The target is a DUF4440 domain-containing protein from Burkholderiales. Its binding site combines a helical surface with the edge of a neighboring strand.

Target sequence: MQDNKPIDRDIDIGIAERSIHQVHELIHTVFTQPAGAQAALQALMPQFSPEFSMVTTTGRLVGLDDVEQMFRRAAGQRPGLEICVCDMQPVWRDTAGLAMRYLETHRLDGVETSRRSVVILKRAGQGVLWHYLHETALG

Starting sequence of the 80-residue minibinder: QEPYRYGSSPESQLRALLLIAEAQNARRSGRPIRLGINVDDFTEDDLRVLIAAFERRFAQGRSLTEDEVRALVARVEAAR

Co-folded model of the target and the binder:
């Protein structure tokens, strides 16, 4: 039986990248698939720590309950939405957490909006939980 | 770095459905579940068959177990 050793290495960047991709796959499903949105939301919300907070593109600070209610209100309401995530860069990393910066673009009905975001991911077992998100609108 | 796109393609739809199935199975088993299915290995026709099968189960209020997902994949491959 392996000893219960503390984790003494930095978080694997690949785990953080997978989390960012998985969360956005689920968010996209919530927004675009009325029949599947509830199941996607149930899979999505456990990806966030209970202490999760974020600053939105308009500068509002919101918590996890606010984020869940936003997804419930928006569920299935954006058929045809496209999301693109690129330019992922770790900007800080240690054994307990990682901050990842990325560009996120939404396109719907010919309208494109973009934000550059930093997410702070914290270690949870062999994976990560979303702890904090800060979005800065471009343009 | 390569952009990652989340859209309405059959590949994107099946990828999201597989993530939902993994989450449901992890919740039932208490352990992480990775189904290991690469959506790029399927033709568009296979993707549409699989998507429809997943959506039918979700419309019935059901989920797919790990074994059921693998059986669906095997059946789609055998029907060719």

All structures and outcomes here are computational predictions, and none comes from an assay. Each trial makes one or more substitutions in the incumbent, the best design so far, and is compared with it.

## Trial 1: G7T/F58L

What does G7T/F58L do to the starting design?

Predicted affinity increases greatly, and both substitutions are carried forward. In a binder loop, Gly7 only grazes target His28 and Leu81, whereas threonine rests against target Glu82. In the binder's second helix, Phe58 has no stable partner, but leucine meets target Ala39. Elsewhere, binder Ala16 gains contact with target Thr29, and binder Ser12 loses its hydrogen bond to target Glu25. Better packing probably helps, though neither substitution can be credited alone.

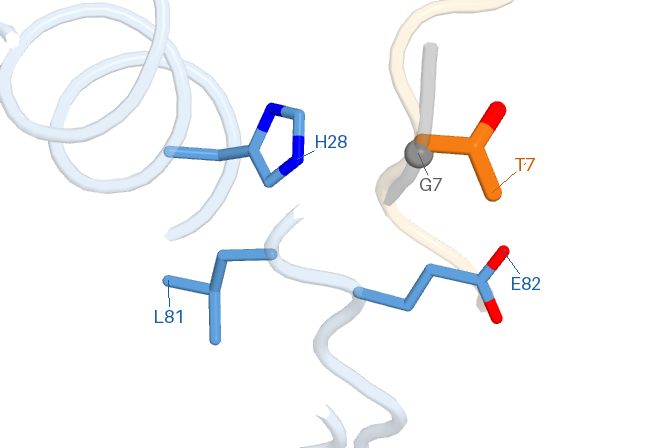
G7T near target His28, Leu81 and Glu82, with the old side chain gray, the new one orange and target residues blue. Each close-up shows one of several predicted models, with close polar atoms joined by dashes; some don't hold up in repeat predictions, and the text doesn't count them.

## Trial 2: L47Q

How does L47Q, in the binder's second helix, fare?

It comes out ahead in the prediction and joins the incumbent. Neither leucine nor the more polar glutamine holds a contact with the target, and binder Ala16 loses touch with target Thr29, so the contacts do not explain the gain.

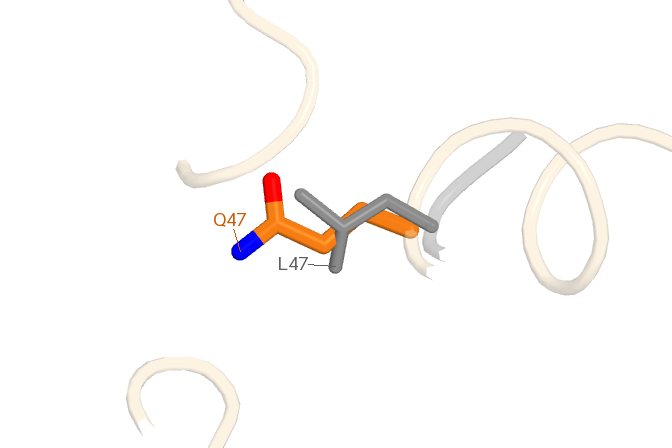
L47Q, with no target residue close enough to be drawn.

## Trial 3: R5Y/R27I

What happens when R5Y/R27I replaces two arginines?

Predicted affinity decreases, and the incumbent stays. On the binder's first strand, tyrosine lies against target Cys84 as Arg5 does. In its first helix, Arg27 hydrogen-bonds to the backbone of target Gln42, which an isoleucine side chain cannot do. That loss is a plausible cause, although the two substitutions are not separated.

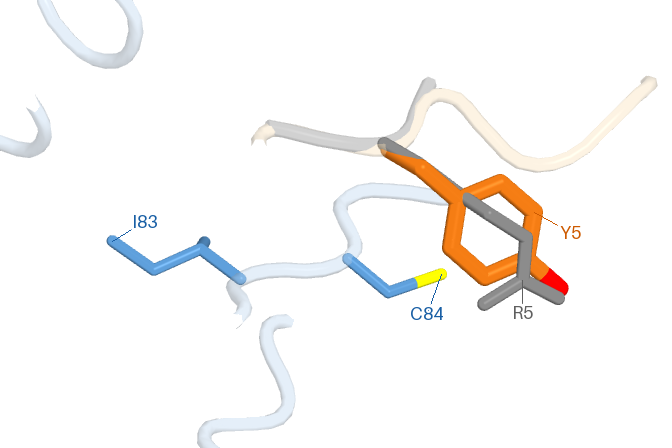
R5Y beside target Ile83 and Cys84.

## Trial 4: Q13S

Does Q13S, in the first helix, make a difference?

Predicted affinity is about the same, so glutamine stays. Binder Gln13 leans on target Gln33, which the shorter serine scarcely reaches, suggesting that this contact contributes little.

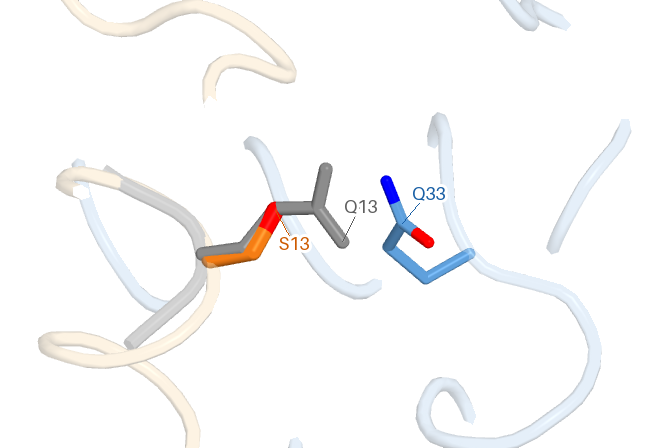
Q13S next to target Gln33.

## Trial 5: R15K/R27I

What follows from R15K/R27I, both in the first helix?

The pair is expected to reduce affinity sharply and is set aside. Binder Arg15 lies against target Glu25 and forms a salt bridge with it, while lysine, despite its positive charge, hardly makes contact. Isoleucine again gives up the bond to target Gln42. The steeper fall than with R5Y/R27I suggests that arginine's reach matters at position 15.

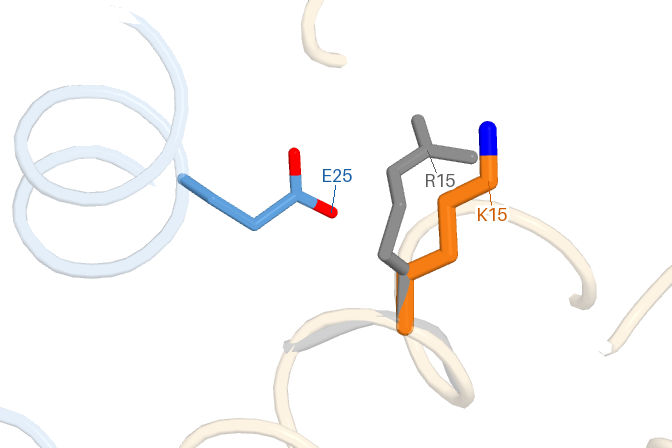
R15K with target Glu25.

## Trial 6: A16Y

How does the first helix respond to A16Y?

The variant comes out far behind in the prediction, so alanine remains. Binder Ala16 sits against target Glu25, but with tyrosine the binder cannot be placed reliably on the target. A large ring probably does not fit where the helices approach so closely.

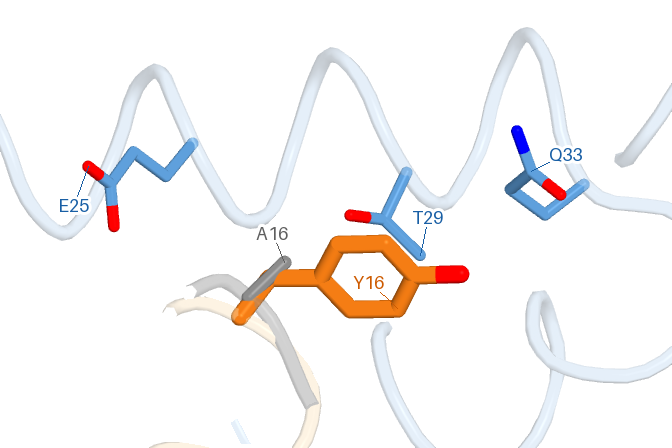
A16Y among target Glu25, Thr29 and Gln33.

## Trial 7: R27W

What does R27W do on its own?

Predicted affinity decreases steeply, and arginine is retained. Tryptophan lies across target Gln42, Ala43 and Pro46 but lacks the hydrogen bond from binder Arg27 to the Gln42 backbone. Broader packing apparently cannot replace that polar interaction.

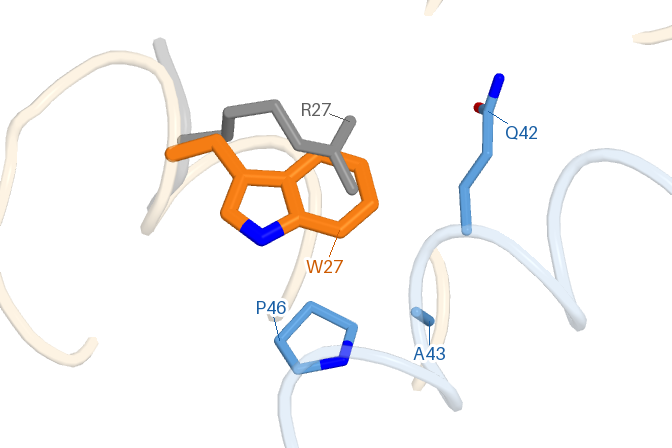
R27W beside target Gln42, Ala43 and Pro46.

## Trial 8: Y4G/I20M

Where does Y4G/I20M leave the design?

It falls far behind in the prediction and is dropped. In the incumbent, strand residue Tyr4 touches target His21 and pairs with the backbone of target Val85, while helix residue Ile20 fits against target Ala39 and Ala40. The variant has no dependable modelled placement. Glycine may loosen the strand, or methionine may fit the small hydrophobic patch poorly.

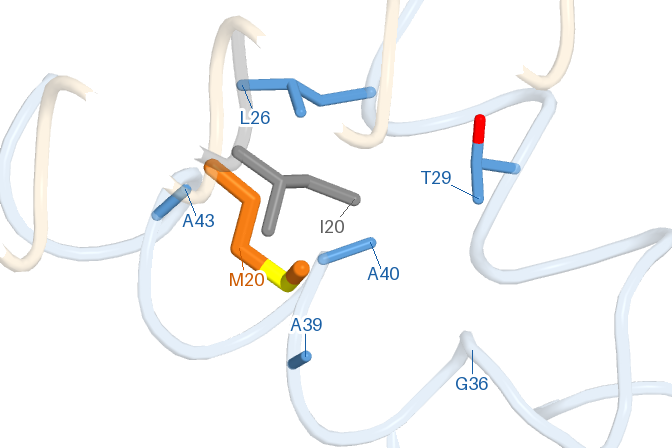
I20M near target Leu26, Ala39, Ala40 and Ala43.

## Trial 9: Y4F

And what about Y4F, on the first strand?

It comes out level in the prediction and is not adopted. Phenylalanine preserves both the contact with target His21 and the backbone hydrogen bond to target Val85, so the hydroxyl of binder Tyr4 appears dispensable.

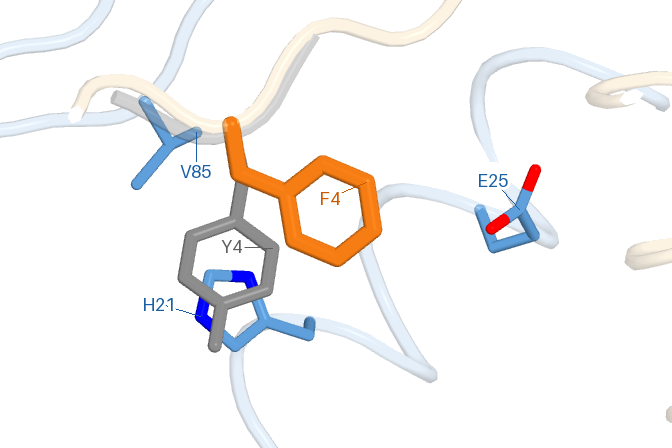
Y4F with target His21, Glu25 and Val85.

## Trial 10: L19A/R27N

What is the effect of L19A/R27N in the first helix?

A large decrease in predicted affinity rules it out. Binder Leu19 spans target Gln22, Glu25 and Leu26, while alanine packs only against Glu25, with a backbone-mediated hydrogen bond to Gln22. Asparagine touches target Pro46 but loses the bond to target Gln42, and binder Ile20 parts from target Ala39. New contacts from binder Pro32 to target Gln126 and binder Arg34 to target Arg18 seem not to compensate.

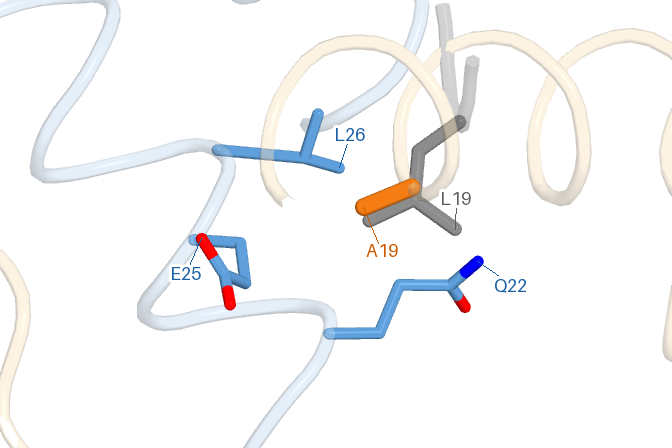
L19A facing target Gln22, Glu25 and Leu26.

## Trial 11: Y6K/I20Y

How does Y6K/I20Y compare with the incumbent?

It is expected to reduce affinity greatly and is discarded. Tyr6, on the binder's first strand, nestles among target His21, His24, Glu25, His28, Ile83 and Val85. It hydrogen-bonds to His21 and makes backbone-mediated bonds with His28 and Ile83. The variant's position is uncertain, but lysine probably cannot fill the ring's place, and tyrosine at binder position 20 may crowd target Ala39 and Ala40.

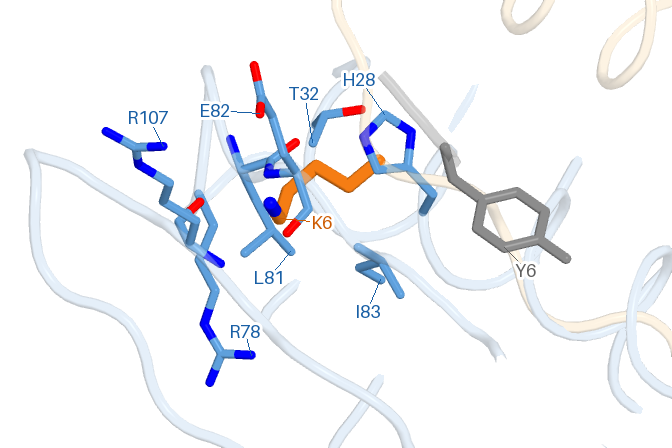
Y6K, laid onto the earlier design's pose, near target His28, Thr32, Leu81, Glu82 and Ile83.

## Trial 12: S12T/I20L

What comes of S12T/I20L, both in the first helix?

Predicted affinity decreases sharply, and neither is kept. Binder Ser12 only brushes target Glu25, while binder Ile20 sits on target Ala39 and Ala40. As in the other trials that replace Ile20, no reliable bound arrangement emerges. Isoleucine's branched shape may matter, though a second substitution is present each time.

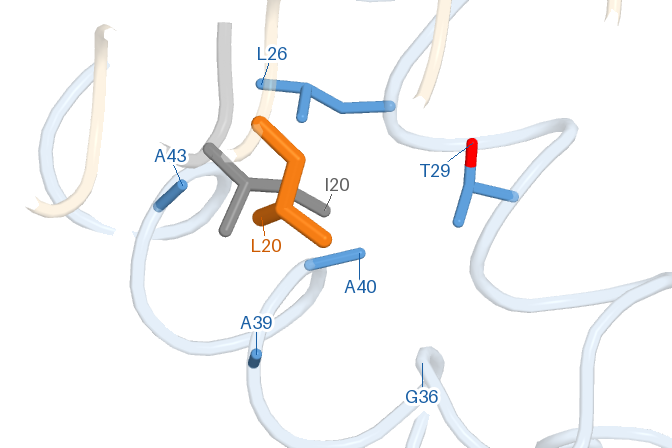
I20L among target Leu26, Ala39, Ala40 and Ala43.

## Trial 13: L58M

Does L58M, in the second helix, shift the prediction?

Predicted affinity hardly moves, so leucine stays. Binder Leu58 rests on target Ala39, whereas methionine only skims target Gly36 and Ala39. Binder Gln13 also loses its contact with target Gln33. This edge of the interface seems tolerant.

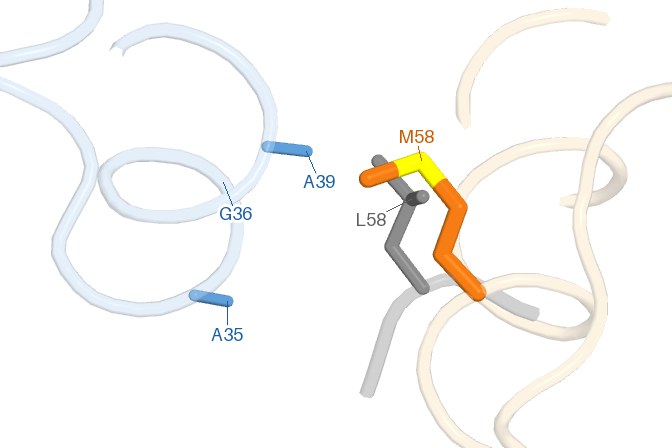
L58M near target Ala35, Gly36 and Ala39.

## Trial 14: D46E/E55T

What does D46E/E55T do in the second helix?

The pair is expected to enhance affinity, and both substitutions enter the incumbent. Binder position 46 has no lasting target contact with either acidic residue. Binder Glu55 grazes target Gln33 and Ala35, and threonine grazes only Ala35. These faint contacts leave the gain unexplained.

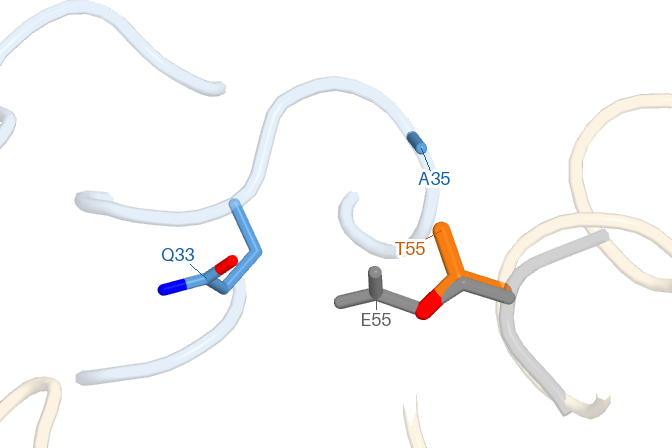
E55T beside target Gln33 and Ala35.

## Trial 15: S8G/G36L

How do the loop substitutions S8G/G36L fare?

They come out behind in the prediction and are left out. Binder Ser8 lightly touches target His28, Thr32 and Gln33, and glycine just His28, while binder position 36 engages the target in neither form. Binder Ser12 gains a hydrogen bond to target Glu25 as binder Ala16 loses contact with it. Adding one glycine and removing another may alter the shapes these loops prefer.

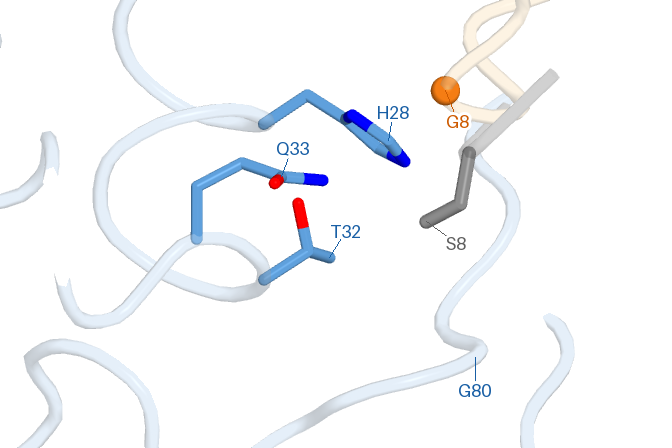
S8G near target His28, Thr32 and Gln33.

## Trial 16: P3E/Y4F

What happens with P3E/Y4F, where a loop enters the first strand?

Predicted affinity is essentially unchanged, and the incumbent stands. Glutamate meets target Cys84 and Cys86 as binder Pro3 does. Phenylalanine keeps the interactions with target His21 and Val85 and also reaches target Met88, with no evident benefit.

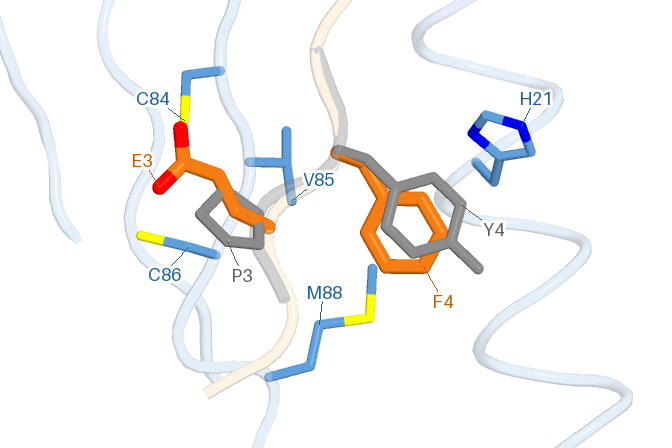
P3E/Y4F with target His21, Cys84, Val85, Cys86 and Met88.

## Trial 17: P3E/T7S

What about P3E/T7S, on either side of that strand?

The pair finishes about even in the prediction and is not carried forward. Glutamate again maintains contact with target Cys84 and Cys86. Serine trades the packing of binder Thr7 against target Glu82 for glancing contacts with target His28, Leu81 and Glu82, so threonine's methyl group seems inessential here.

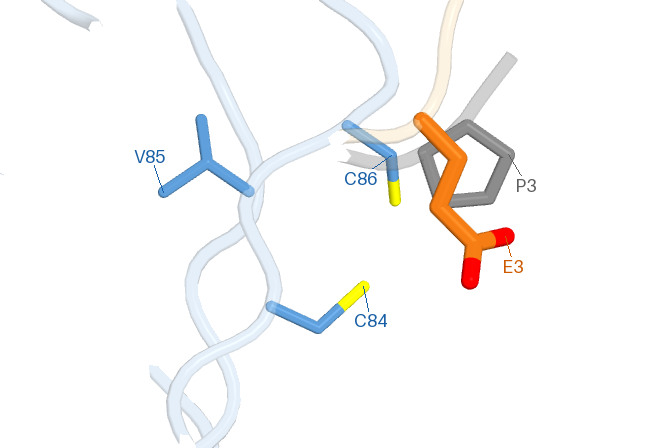
P3E alongside target Cys84, Val85 and Cys86.

## Trial 18: L19Y/R27L

How does the first helix take L19Y/R27L?

The variant comes out far behind in the prediction and is rejected. Tyrosine still meets target Gln22 and Glu25 but loses the contact that binder Leu19 makes with target Leu26. Leucine in place of binder Arg27 forfeits the bond to target Gln42 and finds no other partner. Either loss could contribute.

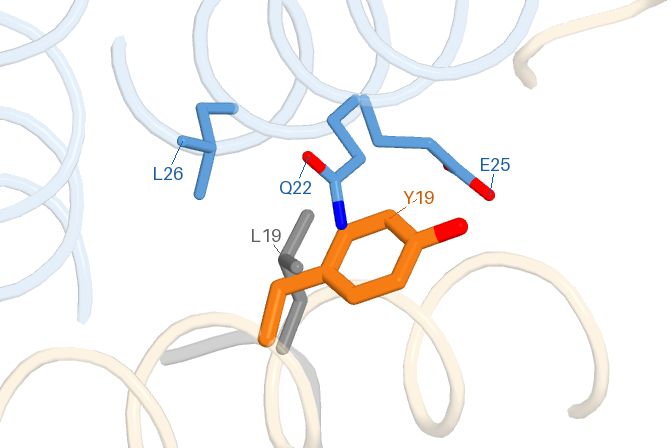
L19Y facing target Gln22, Glu25 and Leu26.

## Trial 19: P3V

Does P3V, in the binder's opening loop, change anything?

Predicted affinity stays much the same, and proline is retained. Binder Pro3 touches target Cys84 and Cys86, while valine touches only Cys86, which suggests a permissive position.

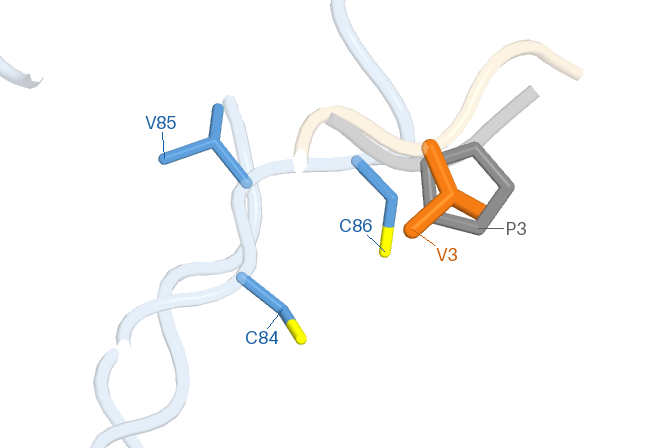
P3V beside target Cys84, Val85 and Cys86.

## The resulting design

Which design is best overall?

The incumbent from trial 14, carrying G7T/D46E/L47Q/E55T/F58L, comes out far ahead of the start in the prediction, and its interface is modelled with confidence.

Its sequence: QEPYRYTSSPESQLRALLLIAEAQNARRSGRPIRLGINVDDFTEDEQRVLIAAFTRRLAQGRSLTEDEVRALVARVEAAR

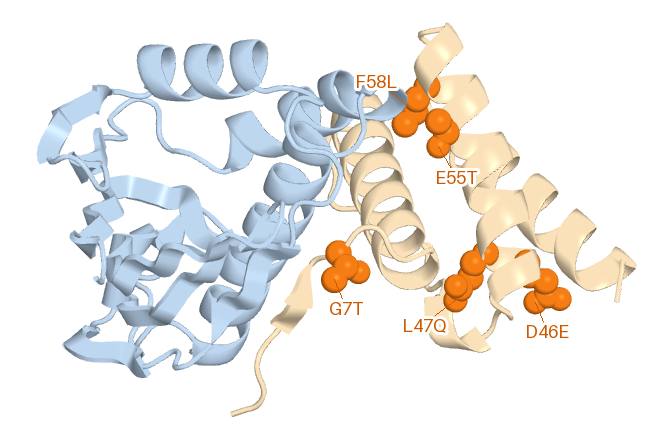
The whole final complex, with the target pale blue, the binder pale orange and side chains that differ from the start as orange spheres.

What does this target want from a binder?

The predictions favor a binder strand paired with the backbone of target Ile83 and Val85, with tyrosine or phenylalanine at binder position 4 and Tyr6 reaching into the target's histidine-rich helix. Along the binder's first helix, they favor Arg15 for the salt bridge to target Glu25, a small residue at 16, Leu19 against target Leu26, Ile20 against target Ala39 and Ala40, and Arg27 bonding to the backbone of target Gln42. The evidence is most direct for Ala16 and Arg27, since the other losses come from paired substitutions.

Binder positions 3 and 13 appear tolerant, and leucine or methionine serves at 58. The predictions also favor Gln47 and the Glu46/Thr55 pair in the binder's second helix, despite little or no target contact. They disfavor a bulky ring at binder position 16, loss of the rings at 4 or 6, reshaping the hydrophobic side chains at 19 or 20, and giving up the arginines at 15 or 27.